A minibinder for a PEGA domain protein, one substitution at a time

The starting design is a 71-residue minibinder that lays its first two helices against a patch of strands and loops on its target, a PEGA domain-containing protein from Alcaligenaceae. All the structures described here, and all the effects on binding, are computational predictions rather than measurements.

The target sequence, which may be a single domain of the protein: MAPQEEAPKPKPVPVLVRLDIRPWGEVWINGVARGISPPVKELRLIPGKYQVLLRNADLPPYRATLEVKPGKPAVISHAFQ

The starting design: MITAEDFRELIEAIKQAPRISQKRAGLRAAETYFRTNFGEGASEEERERTRQLLRAAWDWLREEERKAAAS

A model of the two together, with the target as the first chain:
Amino acid sequence: MAPQEEAPKPKPVPVLVRLDIRPWGEVWINGVARGISPPVKELRLIPGKYQVLLRNADLPPYRATLEVKPGKPAVISHAFQ
Amino acid sequence: MITAEDFRELIEAIKQAPRISQKRAGLRAAETYFRTNFGEGASEEERERTRQLLRAAWDWLREEERKAAAS
Repeated sequence: MAPQEEAPKPKPVPVLVRLDIRPWGEVWINGVARGISPPVKELRLIPGKYQVLLRNADLPPYRATLEVKPGKPAVISHAFQ
Repeated sequence: MITAEDFRELIEAIKQAPRISQKRAGLRAAETYFRTNFGEGASEEERERTRQLLRAAWDWLREEERKAAAS
């Protein structure tokens, strides 16, 4: 019998993802609005891959894939203009 | 929870945008954000304070537009 892979799994631990968006930007993660940075300075995301969309009015949007790994803080950094 | 000070920070960042059109778009985004996110648990005083900050920012932009039109 294989080890208990369905045993009580450790709770997913959110990882800090800091935002450094200048001068400002709307933040979308997997198509869900997460606010405007500033004032939003960080997100807490469980490990996984995320589609990041940053928007600032009519400037070209920024798109990226962010991989969040357990216990490894990350940064979403972008400068518009 | 979002506070009036948070909006002051956003407004100052918006003012740093180089073009009038970008400043205007930023203030529109701030207005929408205020309508959709402010008020959950916020006091009436905090909400009014934030409204006054946004009004002052629009007045500032009107003056910026006037200066640009005079050049």

On the binder's first helix, D6 rests against target P39, while E9, L10 and A13 gather around target P38. E9 also forms a salt bridge with target K41, L10 reaches target I36, and I14 meets target W24. On the second helix, A25 sits against target A57, A29 against target W24, and Y33 across target G35, I36 and P39. Each trial makes a substitution in the binder and is compared with the parent, the best design up to that point.

What does E9S do to the first helix's hold on the target? It is predicted to destabilize the complex severely. The parent's glutamate lies along target P38 and pairs its negative charge with target K41, whereas the serine variant cannot be placed on the target reliably. Serine is short and neutral, so it probably gives up both the salt bridge and much of the contact with the proline.

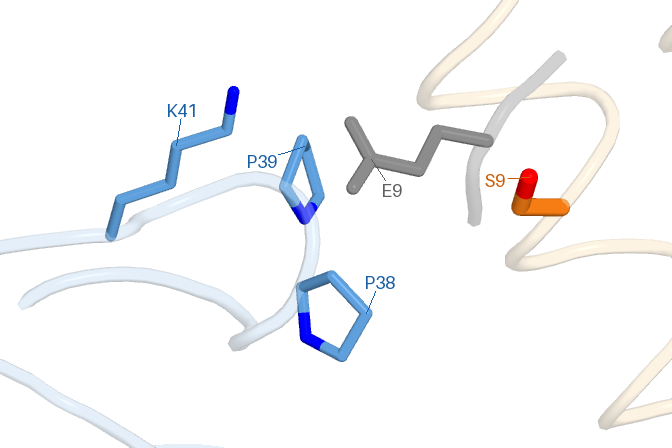
E9S near target P38, P39 and K41, with the old side chain in gray, the new one in orange and the target's residues in blue. Only one of the repeated predictions is pictured each time, with dashes for its possible hydrogen bonds; the text follows the consensus of the predictions, so the two can differ.

How does A13M fare, a turn along the same helix? Computed binding goes down. Alanine sits against target P38, and methionine keeps that contact while extending to target P23. However, binder E9 loses its contact with P38 and its salt bridge to target K41. The longer side chain seems to gain its extra reach at its neighbor's expense.

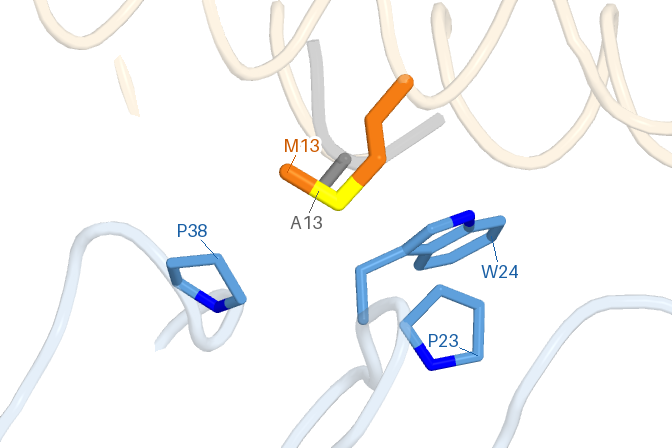
A13M beside target P23, W24 and P38.

What happens with P18F, in the loop between the helices? The variant is a poorer predicted binder. Proline only grazes target Q81, phenylalanine does the same, and binder A25 gains a contact with target W24. These contacts do not explain the decline. Proline restricts the backbone, so its job may be to shape the loop.

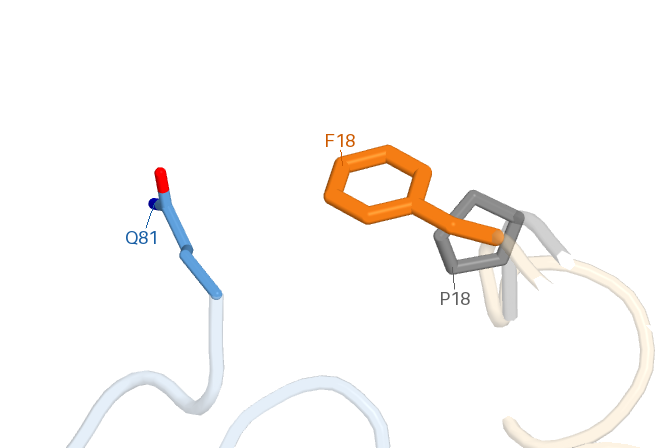
P18F with target Q81.

Does F7H, in the first helix, make a difference? Computed binding goes up sharply, and the variant becomes the parent. Neither phenylalanine nor histidine keeps up any contact with the target here, and the only change elsewhere is that binder Y33 leaves target G35. The contacts offer no clear reason for so large a gain. A smaller, more polar ring might alter how the binder's helices settle together, but that is conjecture.

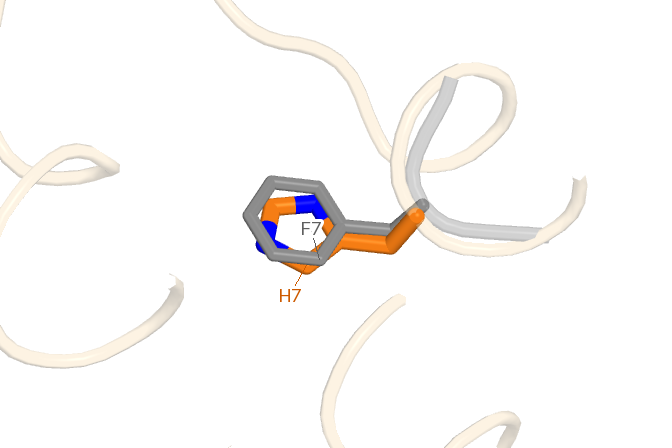
F7H, with no target residue near enough to be drawn.

How does the complex respond to Q22L in the second helix? The substitution is predicted to destabilize it. Glutamine makes a hydrogen bond to the backbone of target Q81, while leucine, whose side chain cannot do so, leans on target L59. The new hydrophobic contact apparently does not repay the loss of the polar one.

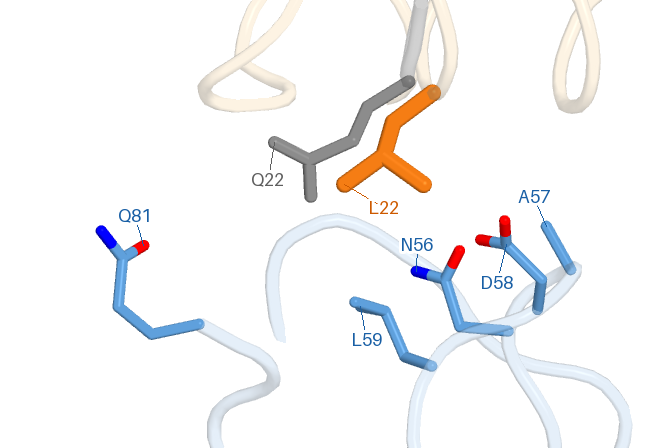
Q22L among target N56, A57, D58, L59 and Q81.

What comes of reversing a charge with R35E? Computed binding is essentially unchanged, and the parent stays. This second-helix position has no lasting contact with the target as either arginine or glutamate, which may be why the sign of its charge matters so little.

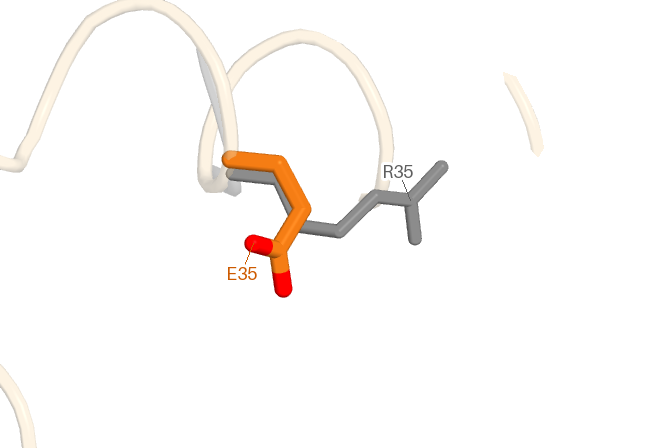
R35E, with no target residue close enough to show.

What about exchanging aromatic rings with Y33W? The result is a poorer predicted binder. Tyrosine lies against target I36 and P39, and so does tryptophan, so no lost partner accounts for the drop. The larger ring system may fit this surface less well, or the tyrosine hydroxyl may be missed.

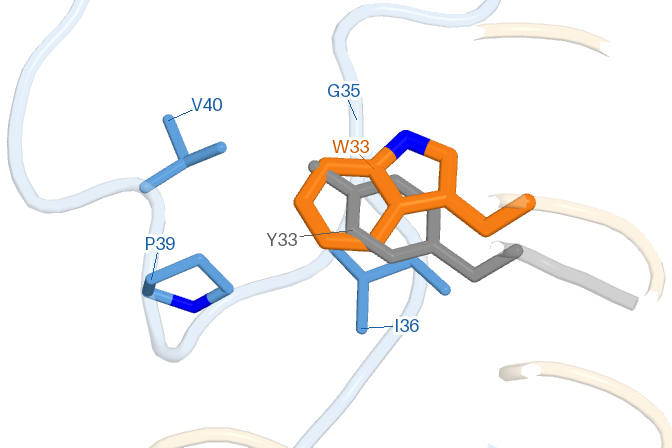
Y33W alongside target G35, I36, P39 and V40.

Back in the loop, what is the effect of P18A? Computed binding falls. The proline's faint contact with target Q81 disappears, binder Q22 loses its hydrogen bond to the Q81 backbone, and binder L10 comes away from target W24, which it touches in the parent. Binder A25 picks up target A57. Changes this scattered suggest that a more flexible loop lets both helices shift.

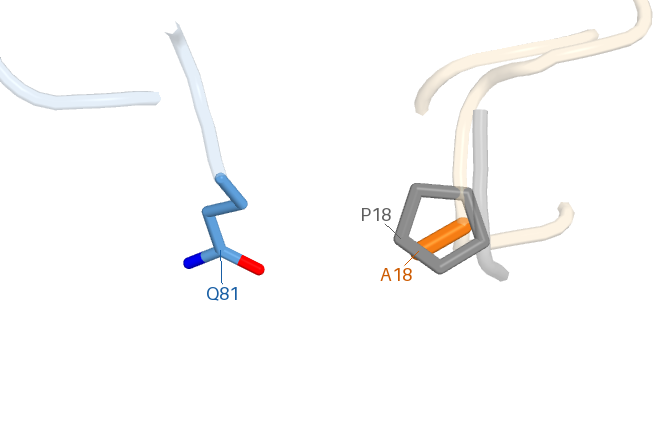
P18A next to target Q81.

And Y33L, which puts a branched side chain in place of the ring? It is predicted to destabilize the complex. Where tyrosine covers target I36 and P39, leucine merely brushes P39. Binder Q22 also trades its hydrogen bond to the target Q81 backbone for a contact with target L59. Since tryptophan falls short too, the position seems to depend on tyrosine's particular shape or hydroxyl more than on hydrophobicity alone.

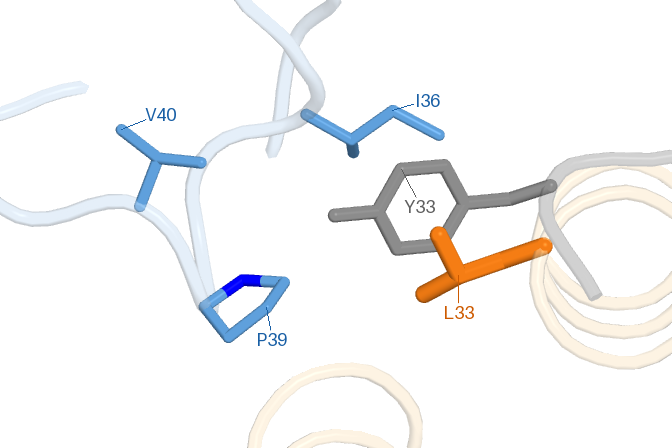
Y33L with target I36, P39 and V40.

What does E9D do, keeping the charge on a shorter side chain? Computed binding drops steeply. Glutamate's close contact with target P38 and its salt bridge to target K41 give way to glancing contacts with P38 and P39, although binder Y33 regains target G35. Taken with the serine result, this suggests that the position needs enough length to lie along the proline and carry a charge to the lysine. Aspartate is just one methylene group shorter.

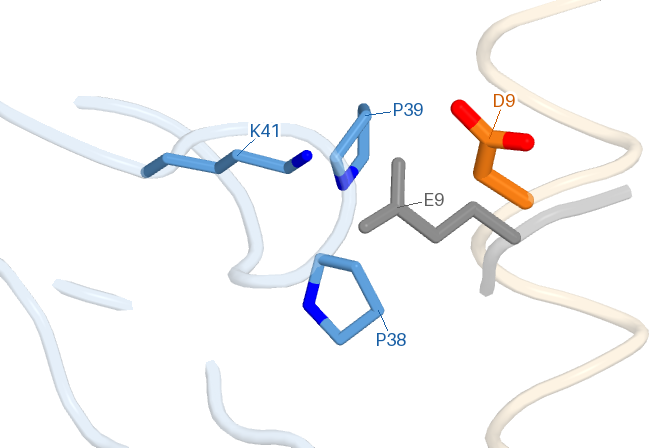
E9D near target P38, P39 and K41.

How does A13V compare with the parent? It is a far poorer predicted binder. Alanine fits against target P38, but with valine no dependable bound arrangement emerges. Valine branches right beside the backbone and favors helices less than alanine does. Given that methionine also loses ground, a likely reading is that the helix passes too close to the target here to take extra bulk.

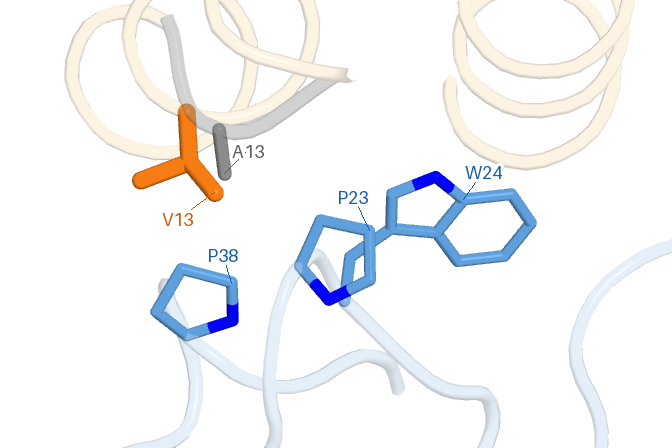
A13V beside target P23, W24 and P38.

Does swapping isomers with L10I matter? It is predicted to destabilize the complex greatly. The parent's leucine nestles among target W24, I36 and P38, while the isoleucine variant's position on the target is uncertain. The two side chains share a size and a hydrophobic character, which points to shape: moving the branch toward the backbone may spoil the fit or strain the helix.

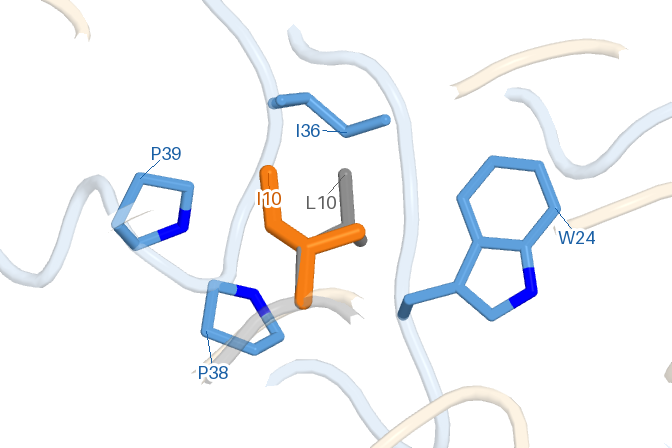
L10I, with the variant laid onto the parent's pose near target W24, I36, P38 and P39.

What follows from A29T in the second helix? The variant is a better predicted binder and takes over as the parent, carrying F7H with it. Threonine rests against target W24 just as alanine does, while binder Y33 loses contact with target P39. The slightly larger side chain may sit more snugly against the broad tryptophan ring, though the contacts alone do not establish that.

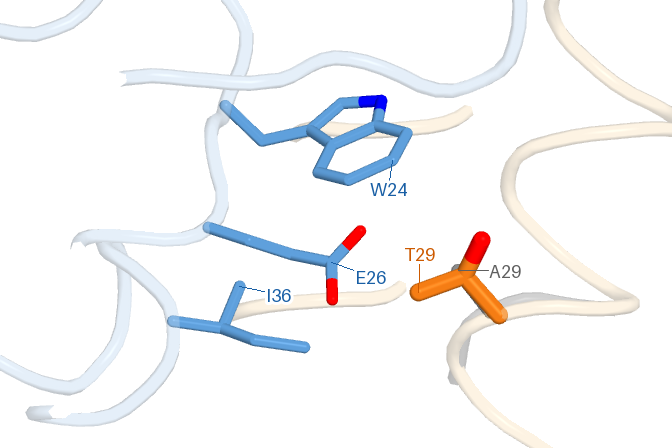
A29T with target W24, E26 and I36.

How does the loop take P18I? Computed binding goes down a long way. The parent's proline lightly touches target Q81, and the variant yields no trustworthy pose to compare with it. Aromatic, small and branched replacements have now all done worse, which fits the idea that proline matters through its constraint on the backbone.

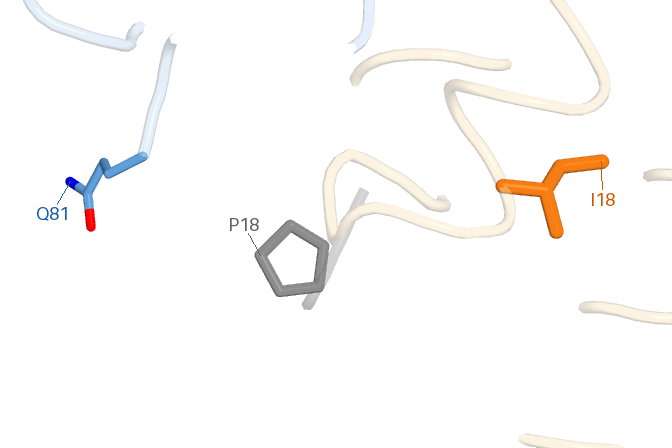
P18I, with the variant laid onto the parent's pose near target Q81.

What does I2M change, near the binder's N terminus? It is predicted to stabilize the complex, and it joins F7H and A29T in the parent. Isoleucine makes no consistent contact with the target, whereas methionine settles onto target I36 and P39. Its long, flexible, unbranched side chain plausibly reaches a nonpolar surface that isoleucine cannot.

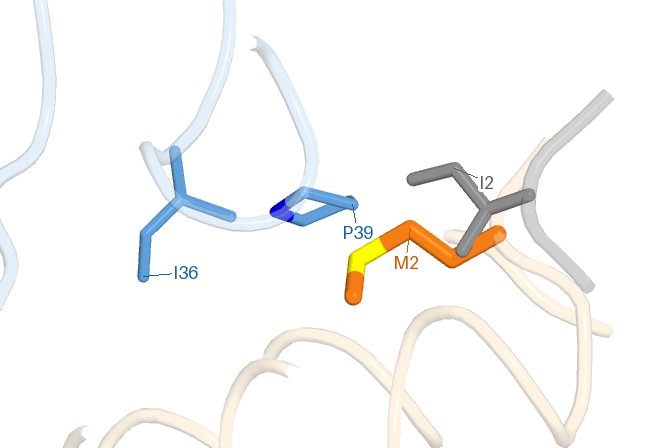
I2M beside target I36 and P39.

What happens when D6I puts a hydrophobic side chain early in the first helix? The variant is a much poorer predicted binder. Isoleucine touches target P39 as aspartate does, and binder E9 now meets that proline too. But binder M2 loses target I36 and P39, and binder Y33 loses a hydrogen bond that it makes to target E26 in the parent. The isoleucine may crowd out the methionine or tilt the binder, so that a preserved local contact hides disruption elsewhere.

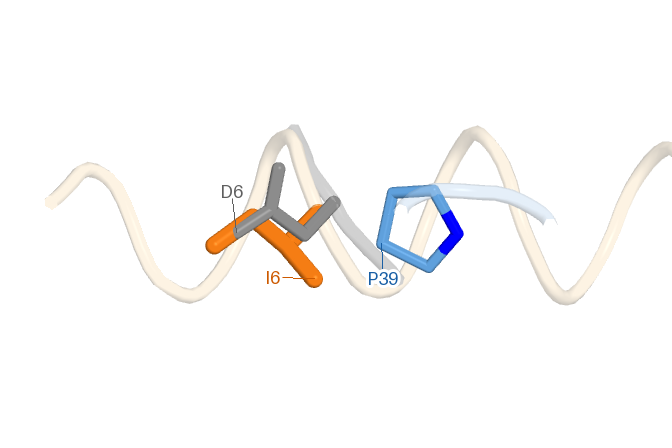
D6I next to target P39.

Does A42L, in the loop after the second helix, have an effect? Computed binding stays about level, and the substitution is not carried forward. Neither alanine nor leucine engages the target in a sustained way, so the added hydrophobic bulk presumably has nothing there to rest against.

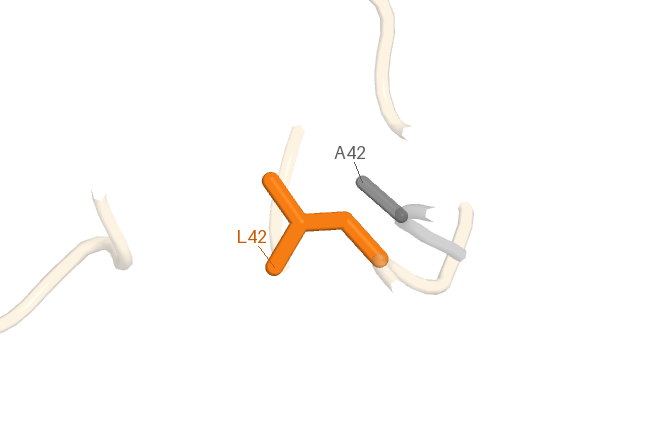
A42L, with no target residue within drawing range.

The best design overall combines I2M, F7H and A29T. It is a far better predicted binder than the starting design, and its interface is modelled with confidence.

Its sequence: MMTAEDHRELIEAIKQAPRISQKRAGLRTAETYFRTNFGEGASEEERERTRQLLRAAWDWLREEERKAAAS

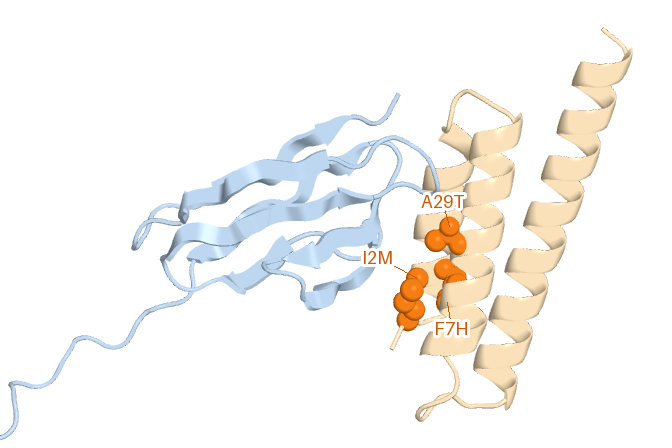
The whole final complex, with the target in pale blue, the binder in pale orange and the side chains that differ from the start as orange spheres.

For this target, the predictions favor a binder that covers the nonpolar surface of target W24, I36, P38 and P39 with closely fitted side chains. In the final design, binder M2 reaches target I36 and P39, L10 spans target W24 and I36, and the small A13 sits against target P38. Binder I14 and T29 also meet target W24, with threonine preferred to alanine at position 29, and D6 rests on target P39.

Polar contacts complete the site. Binder position 9 favors an acid with glutamate's reach to target K41, and position 33 favors tyrosine, which ends up against target I36 and E26 and hydrogen-bonded to the latter. The backbone of target Q81 takes a hydrogen bond from binder Q22 in earlier parents and from binder R19 in the final design. The predictions also prefer proline at binder position 18 and histidine over phenylalanine at position 7, despite little or no target contact.

They argue against shortening binder E9, enlarging A13, replacing P18 or Y33, and putting branched hydrophobic side chains in place of D6 or Q22. Even a swap as conservative as L10I can carry a large predicted cost, so shape and reach deserve as much attention here as chemical class.